User: How can a helical binder cover a greasy patch bordered by lysines, meeting both hydrocarbon and positive charge? The target is an SCP2 sterol-binding domain-containing protein from Actinomycetes.

Target: MIDEVRDQEEASVATTDTAGFATAEEVRRYIGGIFEAAFADPELGPRLAAVGIVLAVECTEPDARLVIDTGSGTVHDDGPDAPVATATMAMSSAVSNAYWQGKVNLPMAMARKRITVSGEIGALLKLAPLSKKLFPVYVERLRADGRDDLVVA

Starting 88-residue minibinder: SSIEEAKAIVKAYKNAILLRQFMLVMSDDEEQKKQIAEEIKEKLKELSQQPLSRKSLEEILAYAKEKKPEAPEEFEEIIKEAESHLGQ

Here is the predicted structure of the unmutated complex.
Amino acid sequence: MIDEVRDQEEASVATTDTAGFATAEEVRRYIGGIFEAAFADPELGPRLAAVGIVLAVECTEPDARLVIDTGSGTVHDDGPDAPVATATMAMSSAVSNAYWQGKVNLPMAMARKRITVSGEIGALLKLAPLSKKLFPVYVERLRADGRDDLVVA
Amino acid sequence: SSIEEAKAIVKAYKNAILLRQFMLVMSDDEEQKKQIAEEIKEKLKELSQQPLSRKSLEEILAYAKEKKPEAPEEFEEIIKEAESHLGQ
């Protein structure tokens, strides 16, 4: 009876908390998709356009690269037709997934180089406060796809 | 060295400082804030020694003044350091 109360919480929470994407297509779907949702938002879209940067989002595990043009409100796969990035943000897919759920302490992640940024840093940093409105939207999109395995507790 | 090389060096220092100012604003740990502020002051000294650094120093100063309420003691130190390098 007492042992039921002390069940193995640590193992199941740790497994769920570290989830990343399996494929570059999943990166495009969820990370690219949340930027597309931001562009469609009537408050965020104009604010993102006003920042007016071309952001490369680079992931590892899996390797994937997206190019986000906030001025035109478009998401591009990596390739010769993608706009030239003026800023870059790089992290693992697990960190990216956790970030969009509001589960990443951004100063700590940057200090430990779990998230790295380069290029037009001042403009890039204007985007971080805008993303907070999207955290519940991102989680809802994971759940709507039946991807509770990606939801960070 | 070329003007382009000098601009690239200044941009690298400016970016490192702006990133650390952002980290300072977002930090909840008083010891982390103090460490970040010291790193910023050291980098400000290095930036001030670079040719073509004045505009970047002014941008860094403007950000520090805007964000001072978020970390008053640390940004006051950063403001004083930046102003000392701008002179007048």
């Amino acid at each position: 009876m007492i042992d039921e109360v002390r069940d193995q919480e640590e193992a199941s929470v740790a497994t769920t908390d570290t989830a990343g994407f399996a494929t570059a297509e999943e990166v495009r779907r969820y990370i690219g998709g949340i930027f597309e949702a931001a562009f469609a938002d009537p408050e965020l879209g104009p604010r993102l356009a006003a920042v007016g940067i071309v952001l490369a989002v680079e992931c590892t595990e899996p390797d994937a690269r997206l190019v986000i043009d906030t001025g035109s409100g478009t998401v591009h796969d990596d390739g010769p037709d993608a706009p030239v990035a003026t800023a870059t943000m790089a992290m693992s897919s697990a960190v990216s997934n956790a970030y969009w759920q509001g589960k990443v302490n951004l100063p700590m992640a940057m200090a430990r180089k779990r998230i790295t940024v380069s290029g037009e840093i001042g403009a890039l940093l204007k985007l971080a406060p805008l993303s907070k409105k999207l955290f519940p939207v991102y989680v809802e999109r994971l759940r709507a796809d039946g991807r509770d395995d990606l939801v960070v507790a | 060295s070329s003007i382009e090389e000098a601009k690239a060096i200044v941009k690298a220092y400016k970016n490192a400082i702006l990133l650390r100012q952002f980290m300072l604003v977002m930090s909840d740990d008083e010891e982390q804030k103090k460490q970040i502020a010291e790193e910023i002051k050291e980098k400000l000294k290095e930036l001030s020694q670079q040719p073509l650094s004045r505009k970047s120093l002014e941008e860094i100063l403007a950000y520090a003044k805007e964000k001072k309420p978020e970390a008053p003691e640390e940004f006051e130190e950063i403001i004083k350091e930046a102003e000392s390098h701008l002179g007048q």

Advisor: In general, it has to shield the nonpolar surface while leaving the charges access to water or a partner. All structures and outcomes here are predictions, with no measured affinity behind them. The starting binder has no reliable placement on the target. It is our initial reference, meaning the best design so far.

User: What does Lys67→Val do in the binder's third helix?

Advisor: It is expected to help, and becomes the reference. The binder now takes a defined position, with its first helix against the target. Val67 itself makes no consistent contact, so direct interactions don't explain the gain.

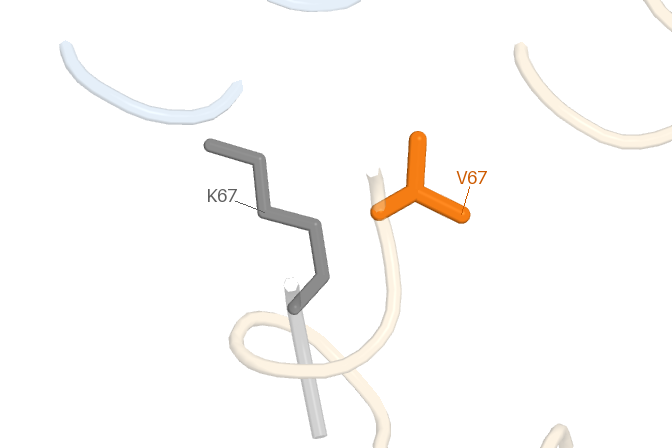
Lys67→Val, with the old binder laid onto the new pose: old side chain gray, new orange, and target residues blue in close-ups, though none is near enough here. Only one of the repeated predictions is pictured each time, with dashes for its possible hydrogen bonds; a bond that most other predictions lack is treated as absent in the text.

User: And Met26→Glu, in the first helix?

Advisor: That is expected to hurt. Met26 nestles among the target's Tyr99, Leu106, Ala128 and Lys132, whereas the glutamate design cannot be placed reliably. Burying a carboxylate probably costs more than the nearby lysine repays. Met26 stays.

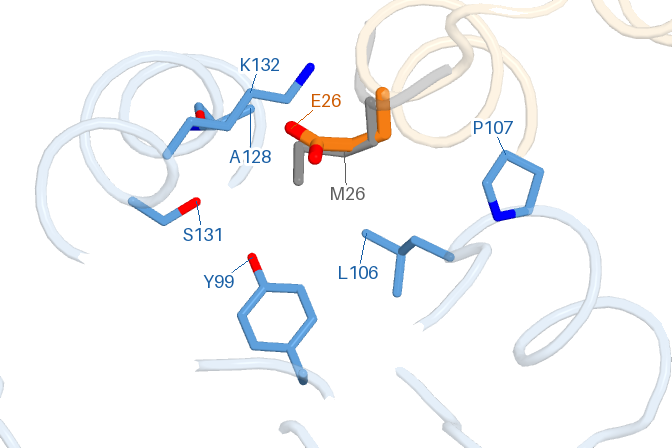
Met26→Glu beside target Tyr99, Leu106, Ala128 and Lys132.

User: What about Leu18→Trp, on the same helix?

Advisor: It is expected to hurt badly, so leucine remains. Leu18 rests against target Ile121; with tryptophan, the binding arrangement becomes uncertain. The broad indole ring may fit poorly here.

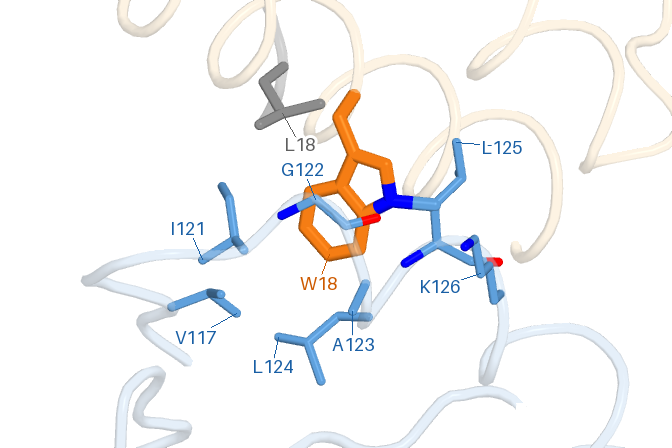
Leu18→Trp near target Ile121, Gly122 and Leu125.

User: How does Met23→Ala fare?

Advisor: This first-helix substitution is expected to hurt greatly and is dropped. Met23 reaches the target's Pro107 and Met110, and the alanine design has no dependable placement. A methyl group is probably too short to cover that surface.

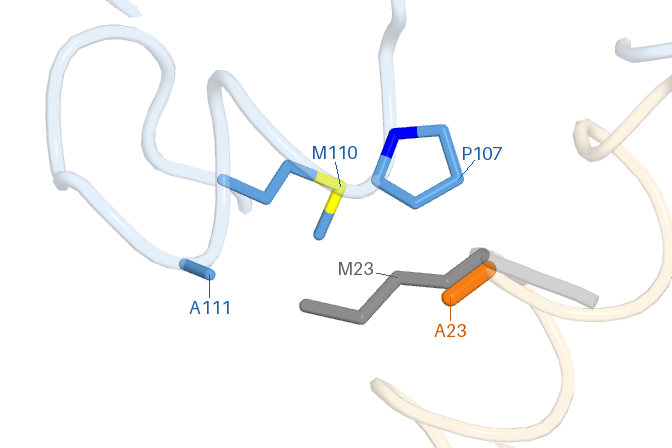
Met23→Ala laid onto the earlier pose, with target Pro107, Met110 and Ala111.

User: What happens with Met26→Phe?

Advisor: Phenylalanine is expected to hurt, and the reference stands. Methionine's fit between target Tyr99, Leu106, Ala128 and Lys132 gives way to an ill-defined complex. Taken with glutamate, this suggests the position needs flexibility as well as nonpolar character.

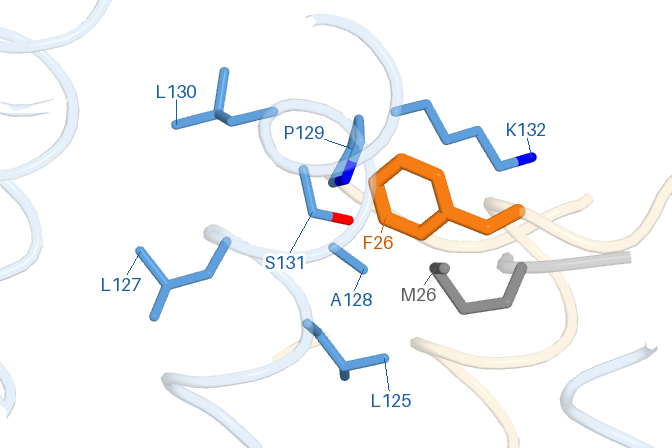
Met26→Phe laid onto the earlier pose, near target Ala128, Pro129 and Lys132.

User: And Phe22→Ile, also in the first helix?

Advisor: It is expected to help greatly, and joins Val67 in the reference. Phe22 touches target Leu106, Met110, Leu124, Leu125 and Ala128; isoleucine keeps only Met110, Leu124 and Leu125. Elsewhere, binder Val25 gains a backbone hydrogen bond to target Lys132, and binder Tyr63 meets target Gly122. The binder's Leu19 switches from target Val117 and Ile121 to Met110, while its Asp28 loses a salt bridge to Lys132. The smaller side chain may let the whole helix settle more comfortably.

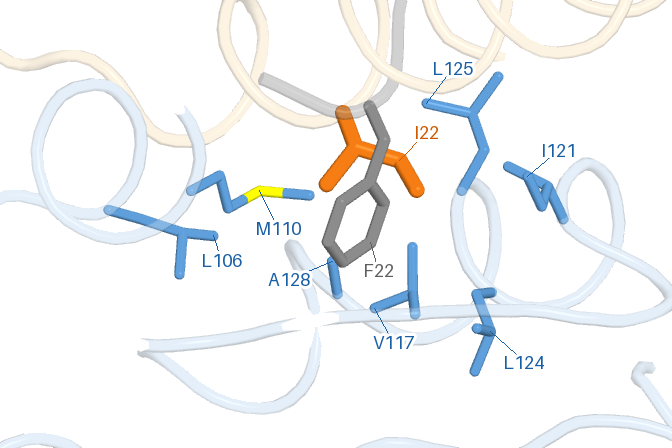
Phe22→Ile among target Leu106, Met110, Leu124, Leu125 and Ala128.

User: What does Met23→Leu do?

Advisor: It is expected to hurt severely, so Met23 stays. Leucine retains target Pro107 and Met110 and even adds Leu106, so the contacts alone don't account for the loss. Its branched shape may fit less well than methionine's slender chain.

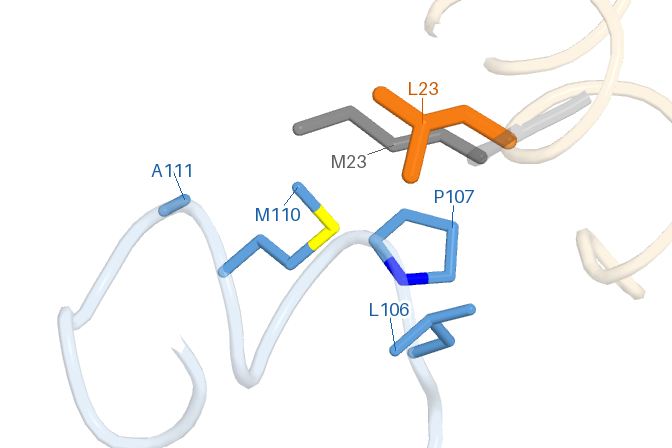
Met23→Leu beside target Leu106, Pro107 and Met110.

User: And Met23→Ile?

Advisor: Isoleucine is also expected to hurt a great deal and is discarded. Where methionine lies against target Pro107 and Met110, this design finds no convincing position. Branching next to the backbone may prevent it from following the same surface.

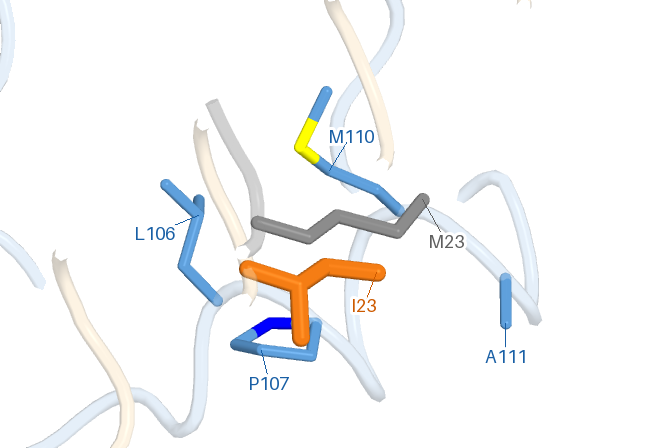
Met23→Ile laid onto the earlier pose, with target Leu106, Pro107 and Met110.

User: How about Asn15→Met, earlier in that helix?

Advisor: That is expected to hurt sharply, and Asn15 is kept. Asparagine touches target Ile121, but with methionine the docking is uncertain. A short polar group may suit this edge of the interface, even beside a nonpolar partner.

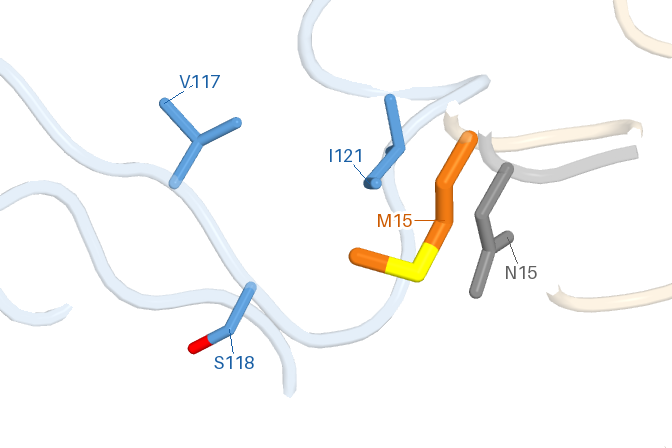
Asn15→Met laid onto the earlier pose, near target Val117, Ser118 and Ile121.

User: What comes of Leu19→Trp?

Advisor: It is expected to hurt considerably, leaving the reference unchanged. Leu19, in the first helix, contacts target Met110; tryptophan keeps that and adds Val117. The extra reach evidently brings no net benefit, perhaps because the rigid ring is hard to accommodate.

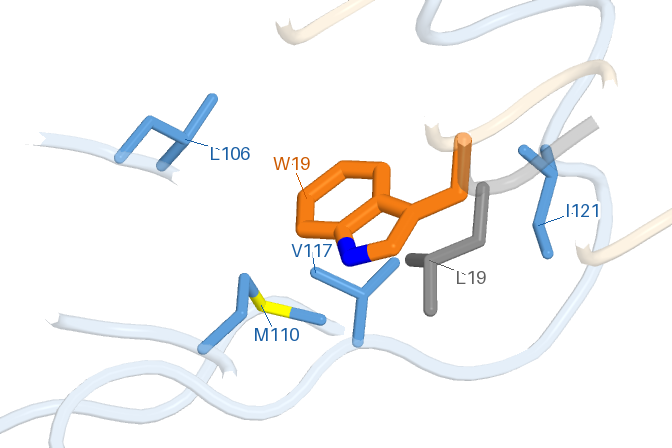
Leu19→Trp with target Leu106, Met110, Val117 and Ile121.

User: What about Gln21→Met together with Ser27→Thr?

Advisor: The pair is expected to help, and both enter the reference. In the first helix, Met21 lies against target Leu125, as glutamine does. In the following loop, Thr27 only grazes target Pro107, like serine. Binder Leu19 also regains target Val117. A more nonpolar partner for Leu125 is a plausible benefit, but neither substitution can be credited alone.

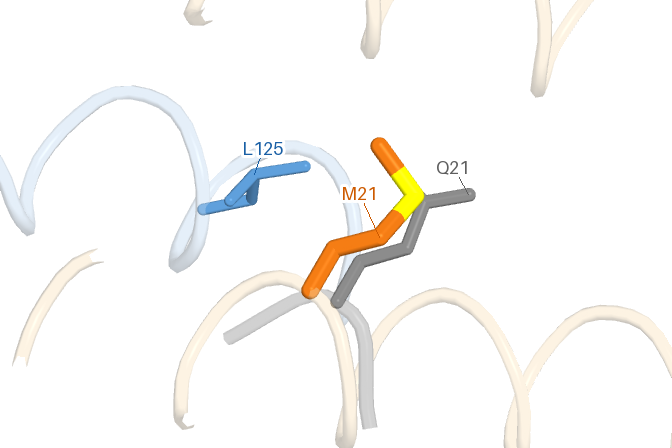
Gln21→Met beside target Leu125.

User: What does Leu18→Trp do in this reference?

Advisor: Again it is expected to hurt badly, and Leu18 stays. This time the complex is defined, with tryptophan touching target Gly122 and Leu125 as well as leucine's partner, Ile121. Both designs suggest that the ring is a poor match here, however much surface it reaches.

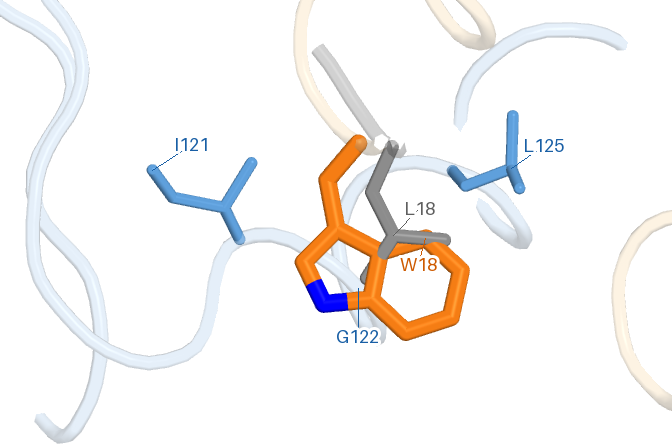
Leu18→Trp with target Ile121, Gly122 and Leu125.

User: How does Met23→Val fare?

Advisor: Valine is expected to hurt, so methionine remains. It keeps target Pro107 and Met110 and adds Leu106. Meanwhile, binder Leu18 picks up target Gly122, and binder Val25 trades target Ala128 for Leu125. The helix may be shifting to suit a shorter side chain. Every replacement tried here lacks methionine's long, unbranched reach.

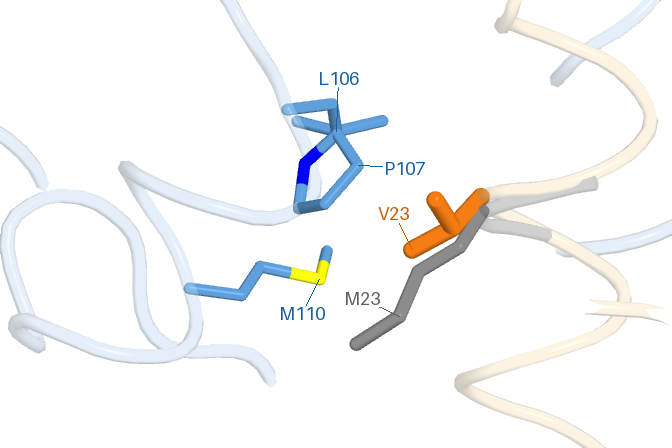
Met23→Val beside target Leu106, Pro107 and Met110.

User: And Ile22→Met with Gln32→Arg?

Advisor: Together they are expected to hurt greatly, and neither is kept. Met22 retains isoleucine's current partners, target Leu124 and Leu125. In the second helix, Gln32 brushes target Asn105, while arginine has no lasting contact. Binder Val25 exchanges target Ala128 for Leu125 and loses its backbone hydrogen bond to Lys132. Binder Met26 loses target Phe135, and binder Leu18 gains target Gly122. Loosening at the end of the first helix could explain the result, but either substitution might be responsible.

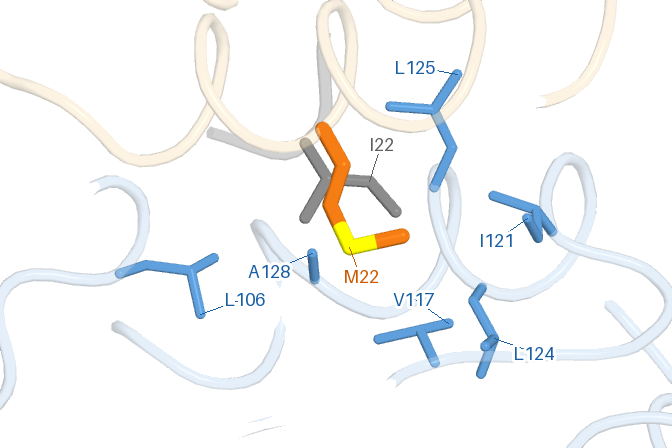
Ile22→Met among target Leu106, Ile121, Leu124 and Leu125.

User: What does Val67→Pro do?

Advisor: It is expected to hurt severely, so Val67 stays. In the current reference, valine touches target Leu125, a contact proline doesn't maintain. The first helix changes partners too: binder Asn15, Leu19 and Val25 lose target Ile121, Val117 and Ala128, respectively, while binder Leu18, Ile22 and Met26 gain Gly122, Ile121 and Pro129. Proline lacks the backbone NH that helices use for hydrogen bonding, so it may distort the third helix and unsettle its neighbor.

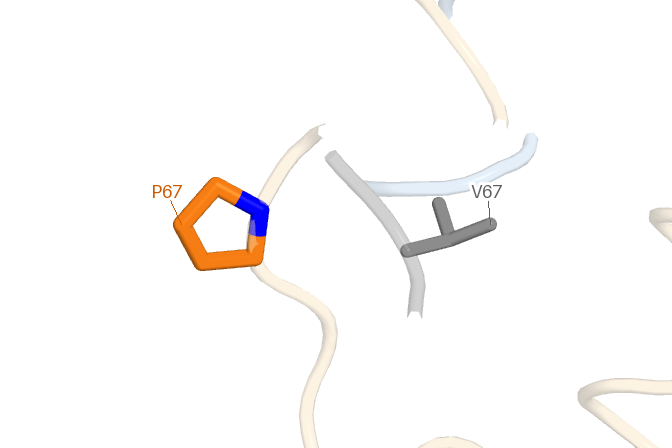
Val67→Pro, with the old binder laid onto the new pose and no target residue near enough to draw.

User: Which design is best overall?

Advisor: The one carrying Gln21→Met, Phe22→Ile, Ser27→Thr and Lys67→Val. Together these are expected to help greatly relative to the start, and the interface is confidently predicted.

Its sequence: SSIEEAKAIVKAYKNAILLRMIMLVMTDDEEQKKQIAEEIKEKLKELSQQPLSRKSLEEILAYAKEVKPEAPEEFEEIIKEAESHLGQ

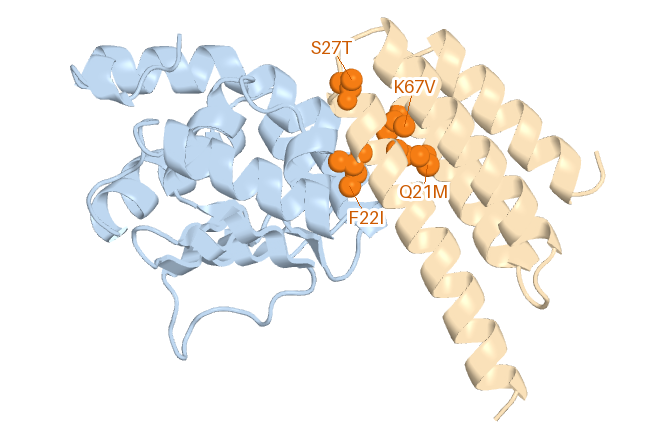
The whole final complex, target pale blue and binder pale orange, with side chains that differ from the start as orange spheres.

User: So what does this target want from a binder?

Advisor: The predictions favor a largely aliphatic first helix. Binder Asn15 and Leu18 meet target Ile121, Leu19 covers Met110 and Val117, Met21 meets Leu125, and a compact Ile22 sits against Leu124 and Leu125. Flexible methionines are preferred at binder position 23, against Pro107 and Met110, and at 26, among Tyr99, Leu106, Ala128, Lys132 and Phe135. Binder Val25 covers Ala128 and Pro129 and makes a backbone hydrogen bond to Lys132.

The third helix supports this face. Binder Tyr63 and Val67 flank target Leu125, Tyr63 and Glu66 lie along target Lys126, and Glu70 forms a salt bridge with target Lys132.

The predictions disfavor aromatic rings at binder positions 18, 19, 22 and 26, shortened or branched side chains at 23, glutamate at 26, methionine at 15, and lysine or proline at 67. Overall, they favor side chains shaped to fit this surface over ones that merely touch more of it.